# Editing a minibinder against a nucleoside-diphosphate sugar epimerase

The target is a nucleoside-diphosphate sugar epimerase, or possibly one domain of it.

Target sequence: MSQPNVPNITLQVSINRDDVINLLLASIAMEEISLAHIINAEGEKIQYAIETMPGPEATLDQLLDVNDSVQDMLAMVIKRELLLENKLKQAIDFITGSN

Starting binder: DDDDDDDDDDDDLVALIELLLDAAEQMLHTARDGPGSIRRLAIRAFNRFSRLIDIIFEYAGDGDDVRRDRRRFEAVLRAFERFVRRVRR

This is the structural model for those sequences.
């Protein structure tokens, strides 16, 4: 049983376990959707870069710049995937009462 | 009207499932049509959506909207399985 210090007692008392579960699932869902938007937007950027780099006149430097941008995006997405997997594990642990 | 009626929880979860299904369908389209470098990310995102949708269905009620969304989810999963079989081989 928690020891709240301020009117937050009222909020904490009025929030039952099902409301907490719903809020937690909604939070994770919104972050997953945000990551999906990032993946889609970065895919469109990659496709545009490839399509605007036509013919044999593309330099090695231009190819390396596109590759670096793709690697930076992949690294960011992978970090987000790991964070979201950890958040989902925490949500499942809370929902099931696991220690 | 809203006090003892659990419809509010089911409505919130149904809305959440529908947002996740929209996102999962988008990831399937991105995996099919997007650059190869993004395909694996889109497939992994789809799998995370599927897992989350499964979990949320455990807390959703049995209303008509939930049953409709279960059927939609099954159709999306079949489309994903067909796609994965084609790409892997």
């Amino acid at each position: 049983m928690s020891q709240p210090n301020v009117p937050n007692i009222t909020l904490q008392v009025s929030i039952n376990r099902d409301d907490v579960i719903n809020l937690l699932l909604a939070s994770i869902a919104m972050e997953e959707i945000s990551l999906a938007h990032i993946i889609n937007a970065e895919g469109e950027k990659i496709q545009y870069a490839i399509e605007t780099m036509p013919g044999p006149e593309a330099t090695l430097d231009q190819l390396l710049d596109v590759n670096d941008s793709v690697q930076d995006m992949l690294a960011m997405v992978i970090k987000r995937e790991l964070l979201l997997e950890n958040k989902l594990k925490q949500a499942i642990d809370f929902i099931t009462g696991s220690n | 009207d809203d006090d003892d009626d659990d419809d509010d929880d089911d409505d919130d979860l149904v809305a959440l499932i529908e947002l996740l299904l929209d996102a999962a369908e988008q990831m399937l389209h991105t995996a099919r049509d997007g650059p190869g470098s993004i395909r694996r990310l889109a497939i992994r995102a789809f799998n995370r959506f599927s897992r989350l949708i499964d979990i949320i269905f455990e807390y959703a009620g049995d209303g008509d909207d939930v049953r409709r969304d279960r059927r939609r989810f099954e159709a999306v999963l079949r489309a994903f399985e067909r796609f994965v079989r084609r790409v892997r081989r």

Every structure and binding outcome here is computed, with no measured affinity behind it.

## 1. What does Y59L do?

Prediction: Y59L outperforms the starting design in silico and becomes the parent, the design that new mutants are built on and compared with.

On the binder's second helix, tyrosine rests against target I95. Leucine brushes target I21, L25 and I95, while binder L13 and I56 loosen their contacts. An aliphatic side chain may suit this greasy patch, though such light contacts do not fully explain the gain.

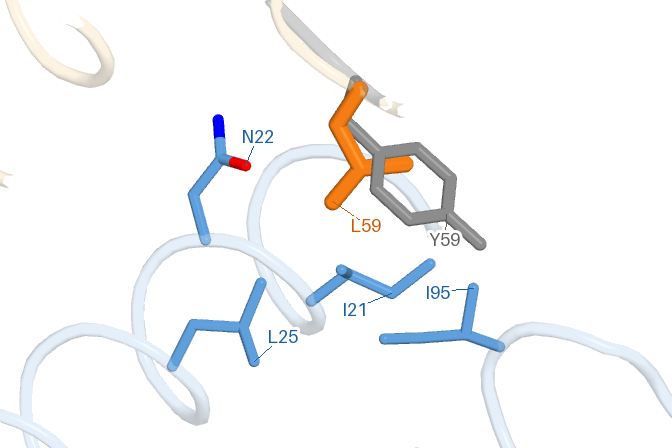
Y59L near target I21, N22, L25 and I95, with the old side chain gray, the new one orange and target residues blue. Only one of the repeated predictions is pictured each time, with dashes for its possible hydrogen bonds; a bond that most other predictions lack is treated as absent in the text.

## 2. How does A42L fare?

Prediction: A42L is expected to weaken binding sharply, so the parent stays.

Binder A42, in helix 2, just grazes target I39. With leucine there, the model finds no reliable way to dock the binder, which suggests little room for a larger side chain.

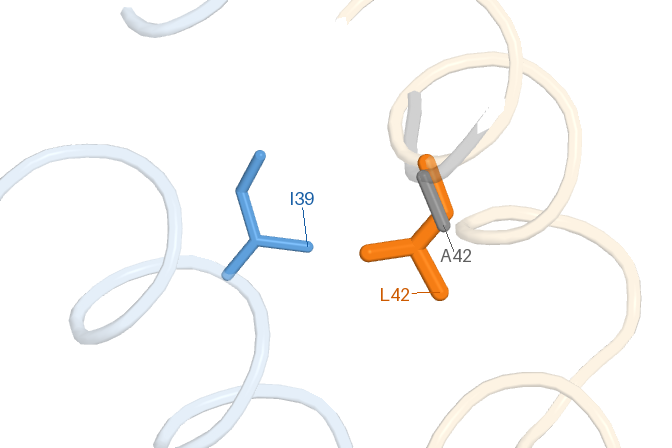
A42L beside target I39.

## 3. What follows from M27L?

Prediction: M27L scores far below the parent and is dropped.

Both side chains lie against target A36 and I39 from binder helix 1, and binder T30 even gains packing with target N40. Leucine is branched and less flexible than methionine, but the contacts do not account for the drop.

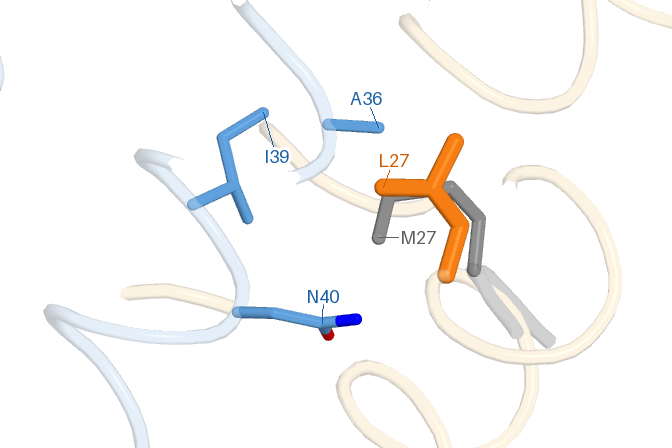
M27L with target A36, I39 and N40.

## 4. What about L13Q with A42I?

Prediction: the pair badly underperforms in silico and is discarded.

In the parent, binder L13 skims target N22 and binder A42 skims target I39. The mutant has no trustworthy placement. Neither edit is isolated, but the resemblance to A42L points toward crowding at position 42.

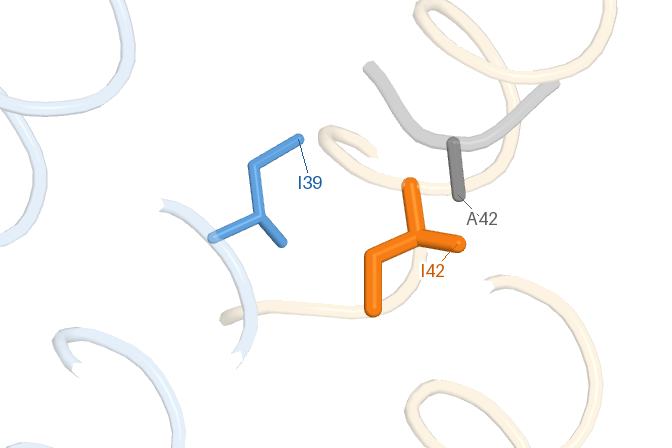
A42I next to target I39.

## 5. How do A45T and F49I change the picture?

Prediction: affinity is modelled as higher, and this mutant becomes the parent.

Both edits are in binder helix 2. A45 only brushes target I39, whereas threonine lightly meets E32, L35 and A36 as well. Binder F49 covers target E32, I33 and A36, while isoleucine keeps only E32.

Elsewhere, binder A23 gains target I33 and binder R48 gains target E85, though binder L41 loses target I39. Redistributing bulk may let the helices nest better, but neither edit can take the credit alone.

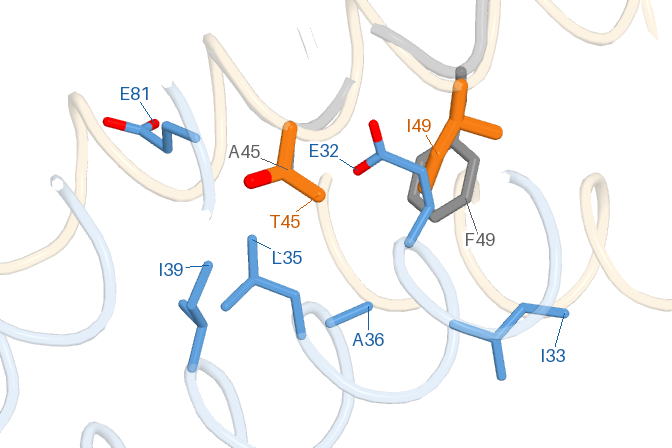
F49I and A45T among target E32, I33, L35, A36, I39 and E81.

## 6. What happens with L59A?

Prediction: L59A is expected to weaken binding, so leucine stays.

In this parent, binder L59 sits against target I95, and alanine makes no lasting contact. Binder I56 regains target L25, but binder I49 loses target E32. Since leucine beats both tyrosine and alanine, a medium hydrophobic side chain appears to fit best.

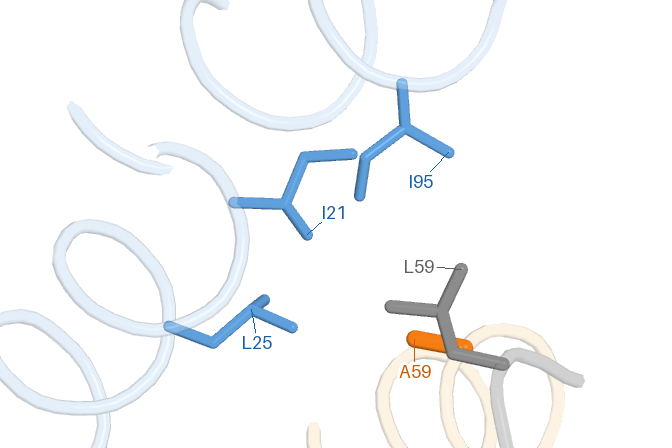
L59A near target I21, L25 and I95.

## 7. Where do L20I, Q26E and L41Y lead?

Prediction: the mutant scores far below the parent and is set aside.

Binder L20 normally meets target A29 and I33, Q26 meets target N40, and L41 meets target L74 and V77. The mutant cannot be docked with confidence. Tyrosine could crowd the site at 41, but the altered branching at 20 or new charge at 26 might also matter.

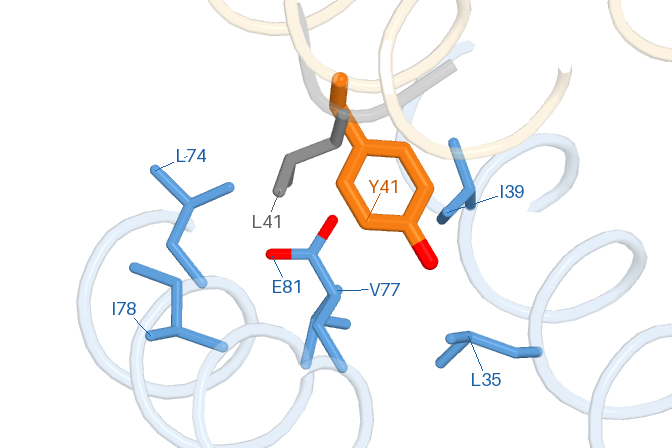
L41Y laid onto the earlier design's pose, near target L35, I39, L74, V77, I78 and E81.

## 8. What do Q26G and M27L do together?

Prediction: computed affinity is lower, and neither edit is kept.

Binder Q26 leans on target N40, which glycine hardly reaches, while L27 retains methionine's partners, target A36 and I39. Binder T30 and I38 gain contacts, and P35 and R48 lose some. Glycine can destabilize a helix, but M27L has already fared poorly alone, so the cause is unclear.

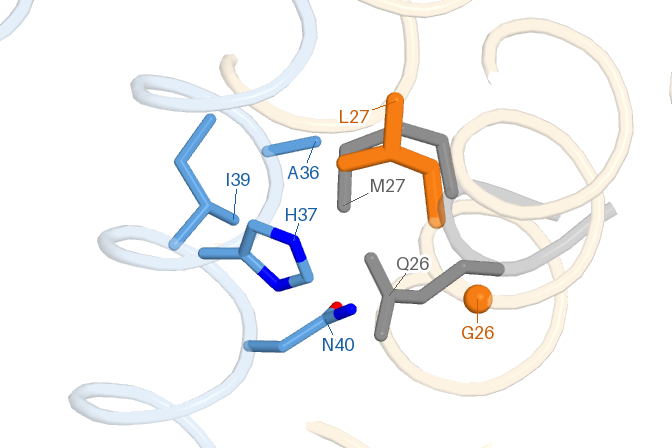
M27L and Q26G beside target A36, H37, I39 and N40.

## 9. How does M27Q with R48I compare?

Prediction: the pair is expected to weaken binding greatly and is rejected.

Binder R48, in helix 2, forms salt bridges with target E32 and E81 and lies along E85. Isoleucine cannot pair with those acids, and M27Q brings a polar amide to hydrophobic target A36 and I39. Either could explain why no convincing complex emerges.

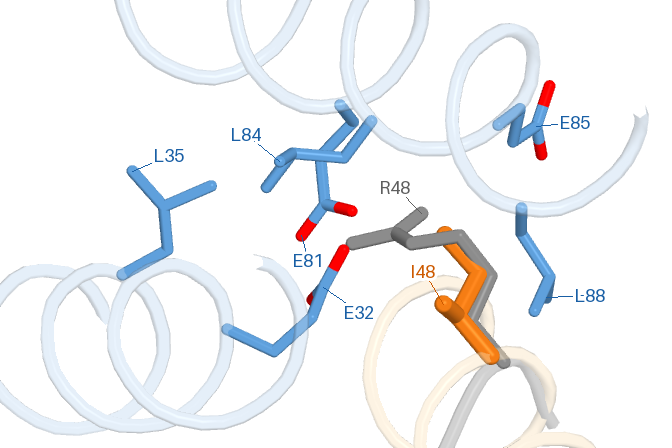
R48I among target E32, L35, E81, L84, E85 and L88.

## 10. What comes of L13R, S37I and L41A?

Prediction: the mutant outperforms the parent in silico, and all three edits carry forward.

Binder L13 only skims target N22, whereas arginine hydrogen-bonds to it. Binder S37 lightly touches target I46 and L74, while isoleucine settles against V70 and L74. Binder L41 gives up its hold on target L74 and V77, leaving alanine to graze I39, V77 and E81.

Hydrophobic bulk thus moves one turn along helix 2 as helix 1 gains a polar contact. Their separate contributions are unknown.

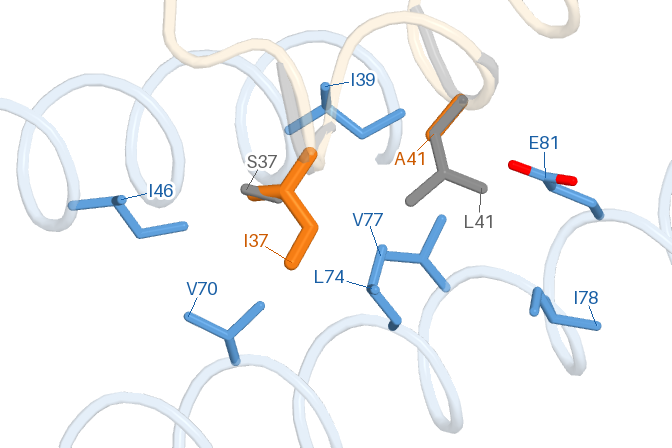
L41A and S37I with target I39, I46, V70, L74, V77, I78 and E81.

## 11. What is the effect of Q26E with P35F?

Prediction: this pair scores below the parent, which is retained.

At binder position 26, glutamate replaces glutamine's packing against target N40 with a hydrogen bond. Binder P35, in the loop between helices 1 and 2, nestles against target G43, I46 and Q47, but phenylalanine meets I46 and I50. Losing proline's compact, rigid fit may be the cost, though the edits are not separated.

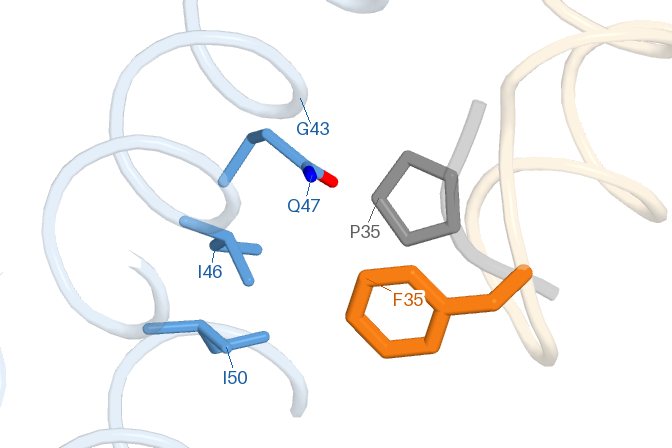
P35F near target G43, I46, Q47 and I50.

## 12. How do D9N, E18T and M27L fare?

Prediction: computed affinity is about the same, so the parent stands.

Binder D9 brushes target N22, and asparagine hydrogen-bonds to it. Position 18 stays clear of the target, and L27 again meets target A36 and I39. Binder T45 gains a contact while L16, A23 and Q26 lose some. The earlier M27L penalty is not apparent, so it may depend on context or be offset here.

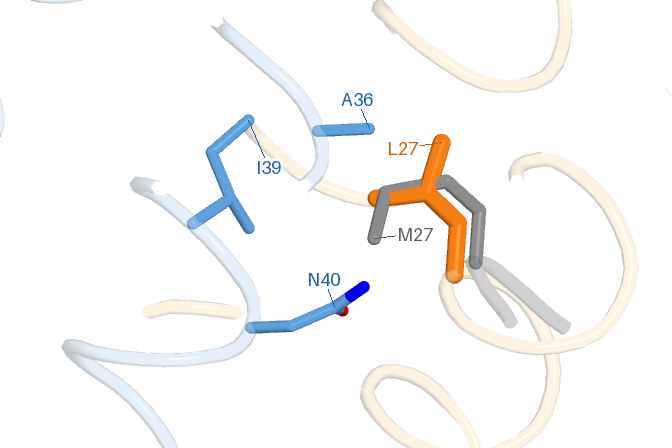
M27L alongside target A36, I39 and N40.

## 13. What about D9N, I37G and D69A?

Prediction: the mutant scores level with the parent and is not adopted.

Binder N9 only grazes target D19 and N22 this time, and position 69, in helix 3, makes no contact. Binder I37 rests on target V70 and L74, whereas glycine scarcely reaches L74. Binder I38 and A41 gain target I46 and I39 respectively, perhaps compensating. I37 seems dispensable in this combination.

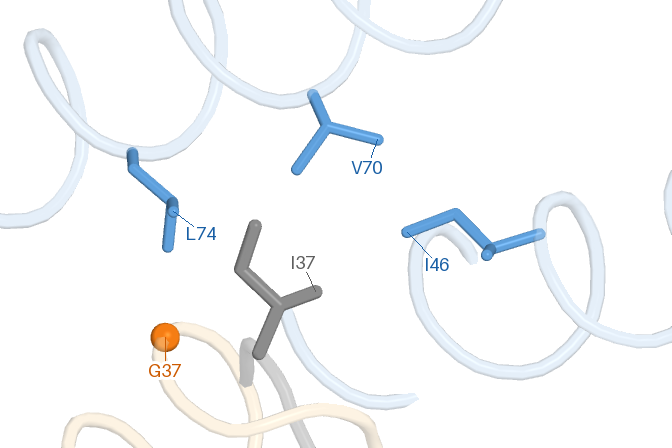
I37G near target I46, V70 and L74.

## 14. What do T30S, R48Y and I55Y bring?

Prediction: modelled affinity is much lower, and the edits are dropped.

Binder T30 hydrogen-bonds to target N40, R48 forms a salt bridge with target E32, and I55 fits among target L25, L88 and I92. Serine keeps a hydroxyl, but the tyrosines remove a charge and enlarge a hydrophobic contact. The mutant's placement is unreliable, and losing R48 is one plausible cause, as in mutant 9.

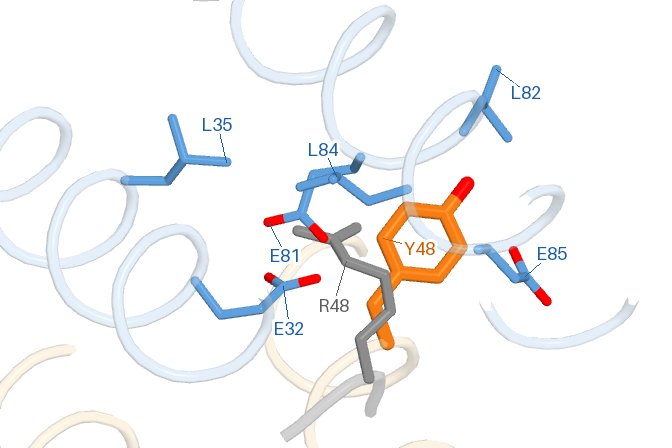
R48Y among target E32, L35, E81, L82, L84 and E85.

## 15. What happens with A15H and L77R?

Prediction: binding is expected to be essentially unchanged, and the parent remains.

Neither binder position, in helices 1 and 3, engages the target before or after, which probably explains the tie. Binder D9 gains a hydrogen bond to target N22 and binder A41 closes on target I39, with no net benefit.

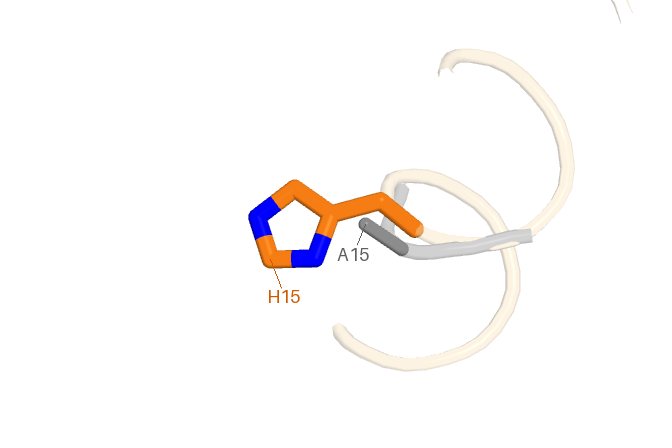
A15H, with no target residue close enough to be drawn.

## 16. How does Q26Y with L52F perform?

Prediction: the pair underperforms in silico and is not kept.

Binder Y26 adds target H37 and a hydrogen bond to glutamine's existing partner, N40. Binder F52 keeps leucine's target I28 and A29 and adds L25 and L88. Despite these and other gains, binder L16 loses target A29 and binder L20 loses target I33. The larger rings may push helix 1 away.

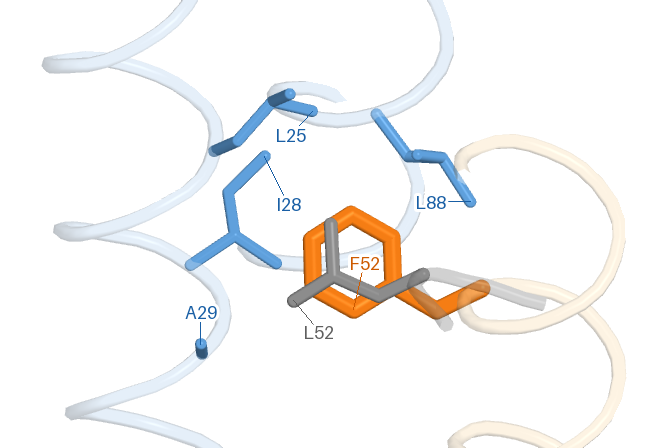
L52F against target L25, I28, A29 and L88.

## 17. What does D12F do?

Prediction: D12F scores about even with the parent, so aspartate stays.

Binder D12, in helix 1, has no persistent partner, while phenylalanine lies against target N22 and A26. Binder A41 gains target I39, but binder L16 loses target A29. The ring may simply trade one contact for another.

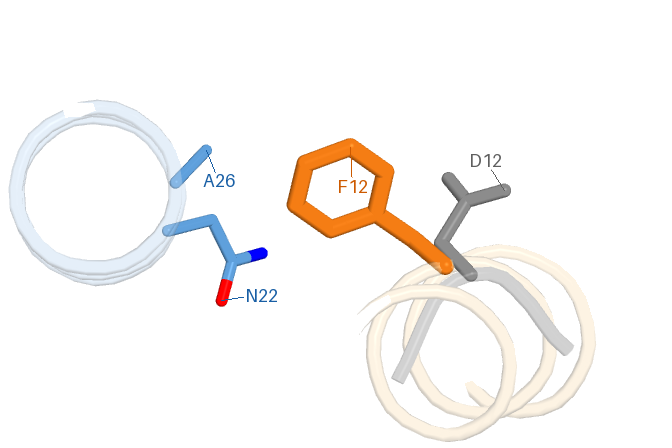
D12F beside target N22 and A26.

## 18. What follows from T30D, A41K and I55E?

Prediction: the trio is expected to weaken binding severely and is discarded.

Charges replace binder T30, which hydrogen-bonds to target N40, binder A41, near target I39, V77 and E81, and binder I55, among target L25, L88 and I92. No dependable complex results. Burying charge against hydrophobic surface is costly and may be responsible, though no single edit can be blamed.

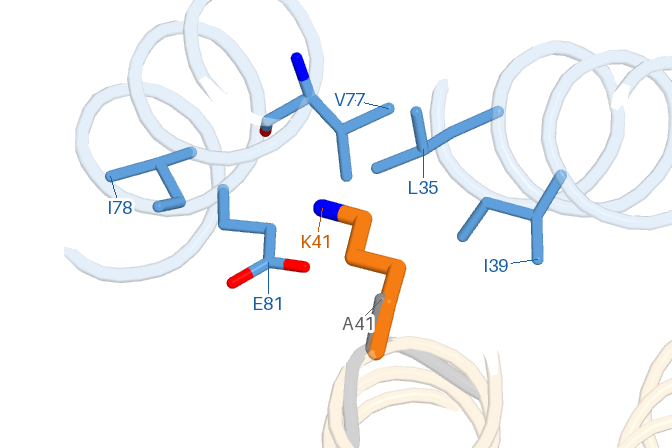
A41K laid onto the earlier design's pose, near target L35, I39, V77, I78 and E81.

## What does this target want from a binder?

The best design is mutant 10, which carries L13R, S37I, L41A, A45T, F49I and Y59L. Its predicted affinity is far higher than the starting design's, and its interface is modelled with confidence.

Final binder: DDDDDDDDDDDDRVALIELLLDAAEQMLHTARDGPGIIRRAAIRTFNRISRLIDIIFELAGDGDDVRRDRRRFEAVLRAFERFVRRVRR

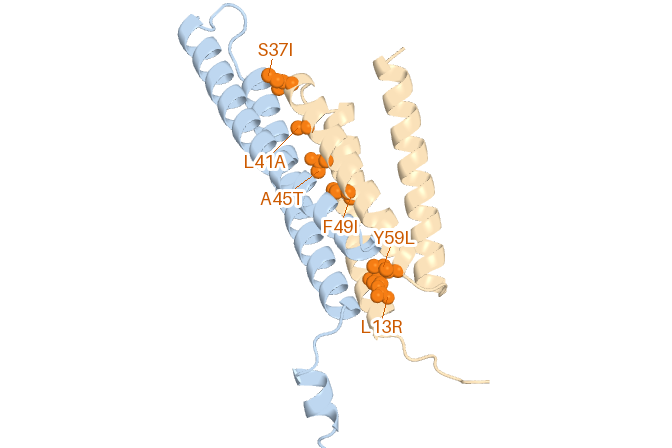
The final complex, with the target pale blue, the binder pale orange and side chains that differ from the start as orange spheres.

The predictions favor a mostly aliphatic face across two binder helices. In helix 1, L16, L20, A23 and M27 cover the target from A26 to I39. In helix 2, I37 and I38 meet target G43, V70, M73 and L74, while L52 and I55 meet target L25, I28, A29, L88 and I92. Between the helices, compact binder P35 fits against target G43.

The favored polar contacts come from binder R13, hydrogen-bonded to target N22, and from T30 and Q26 at target N40. Binder R44, R48 and R51 supply positive charge for target E81, E32 and E85 respectively.

Single edits support leucine at binder position 59, alanine at 42 and, depending on context, methionine at 27. Combined edits suggest alanine at 41, threonine at 45 and isoleucine at 49.

The predictions argue against bulk at binder position 42 and, less directly, against removing R48 or putting aromatic or charged side chains at 41 and 55. Extra contacts help little when existing ones are lost in exchange.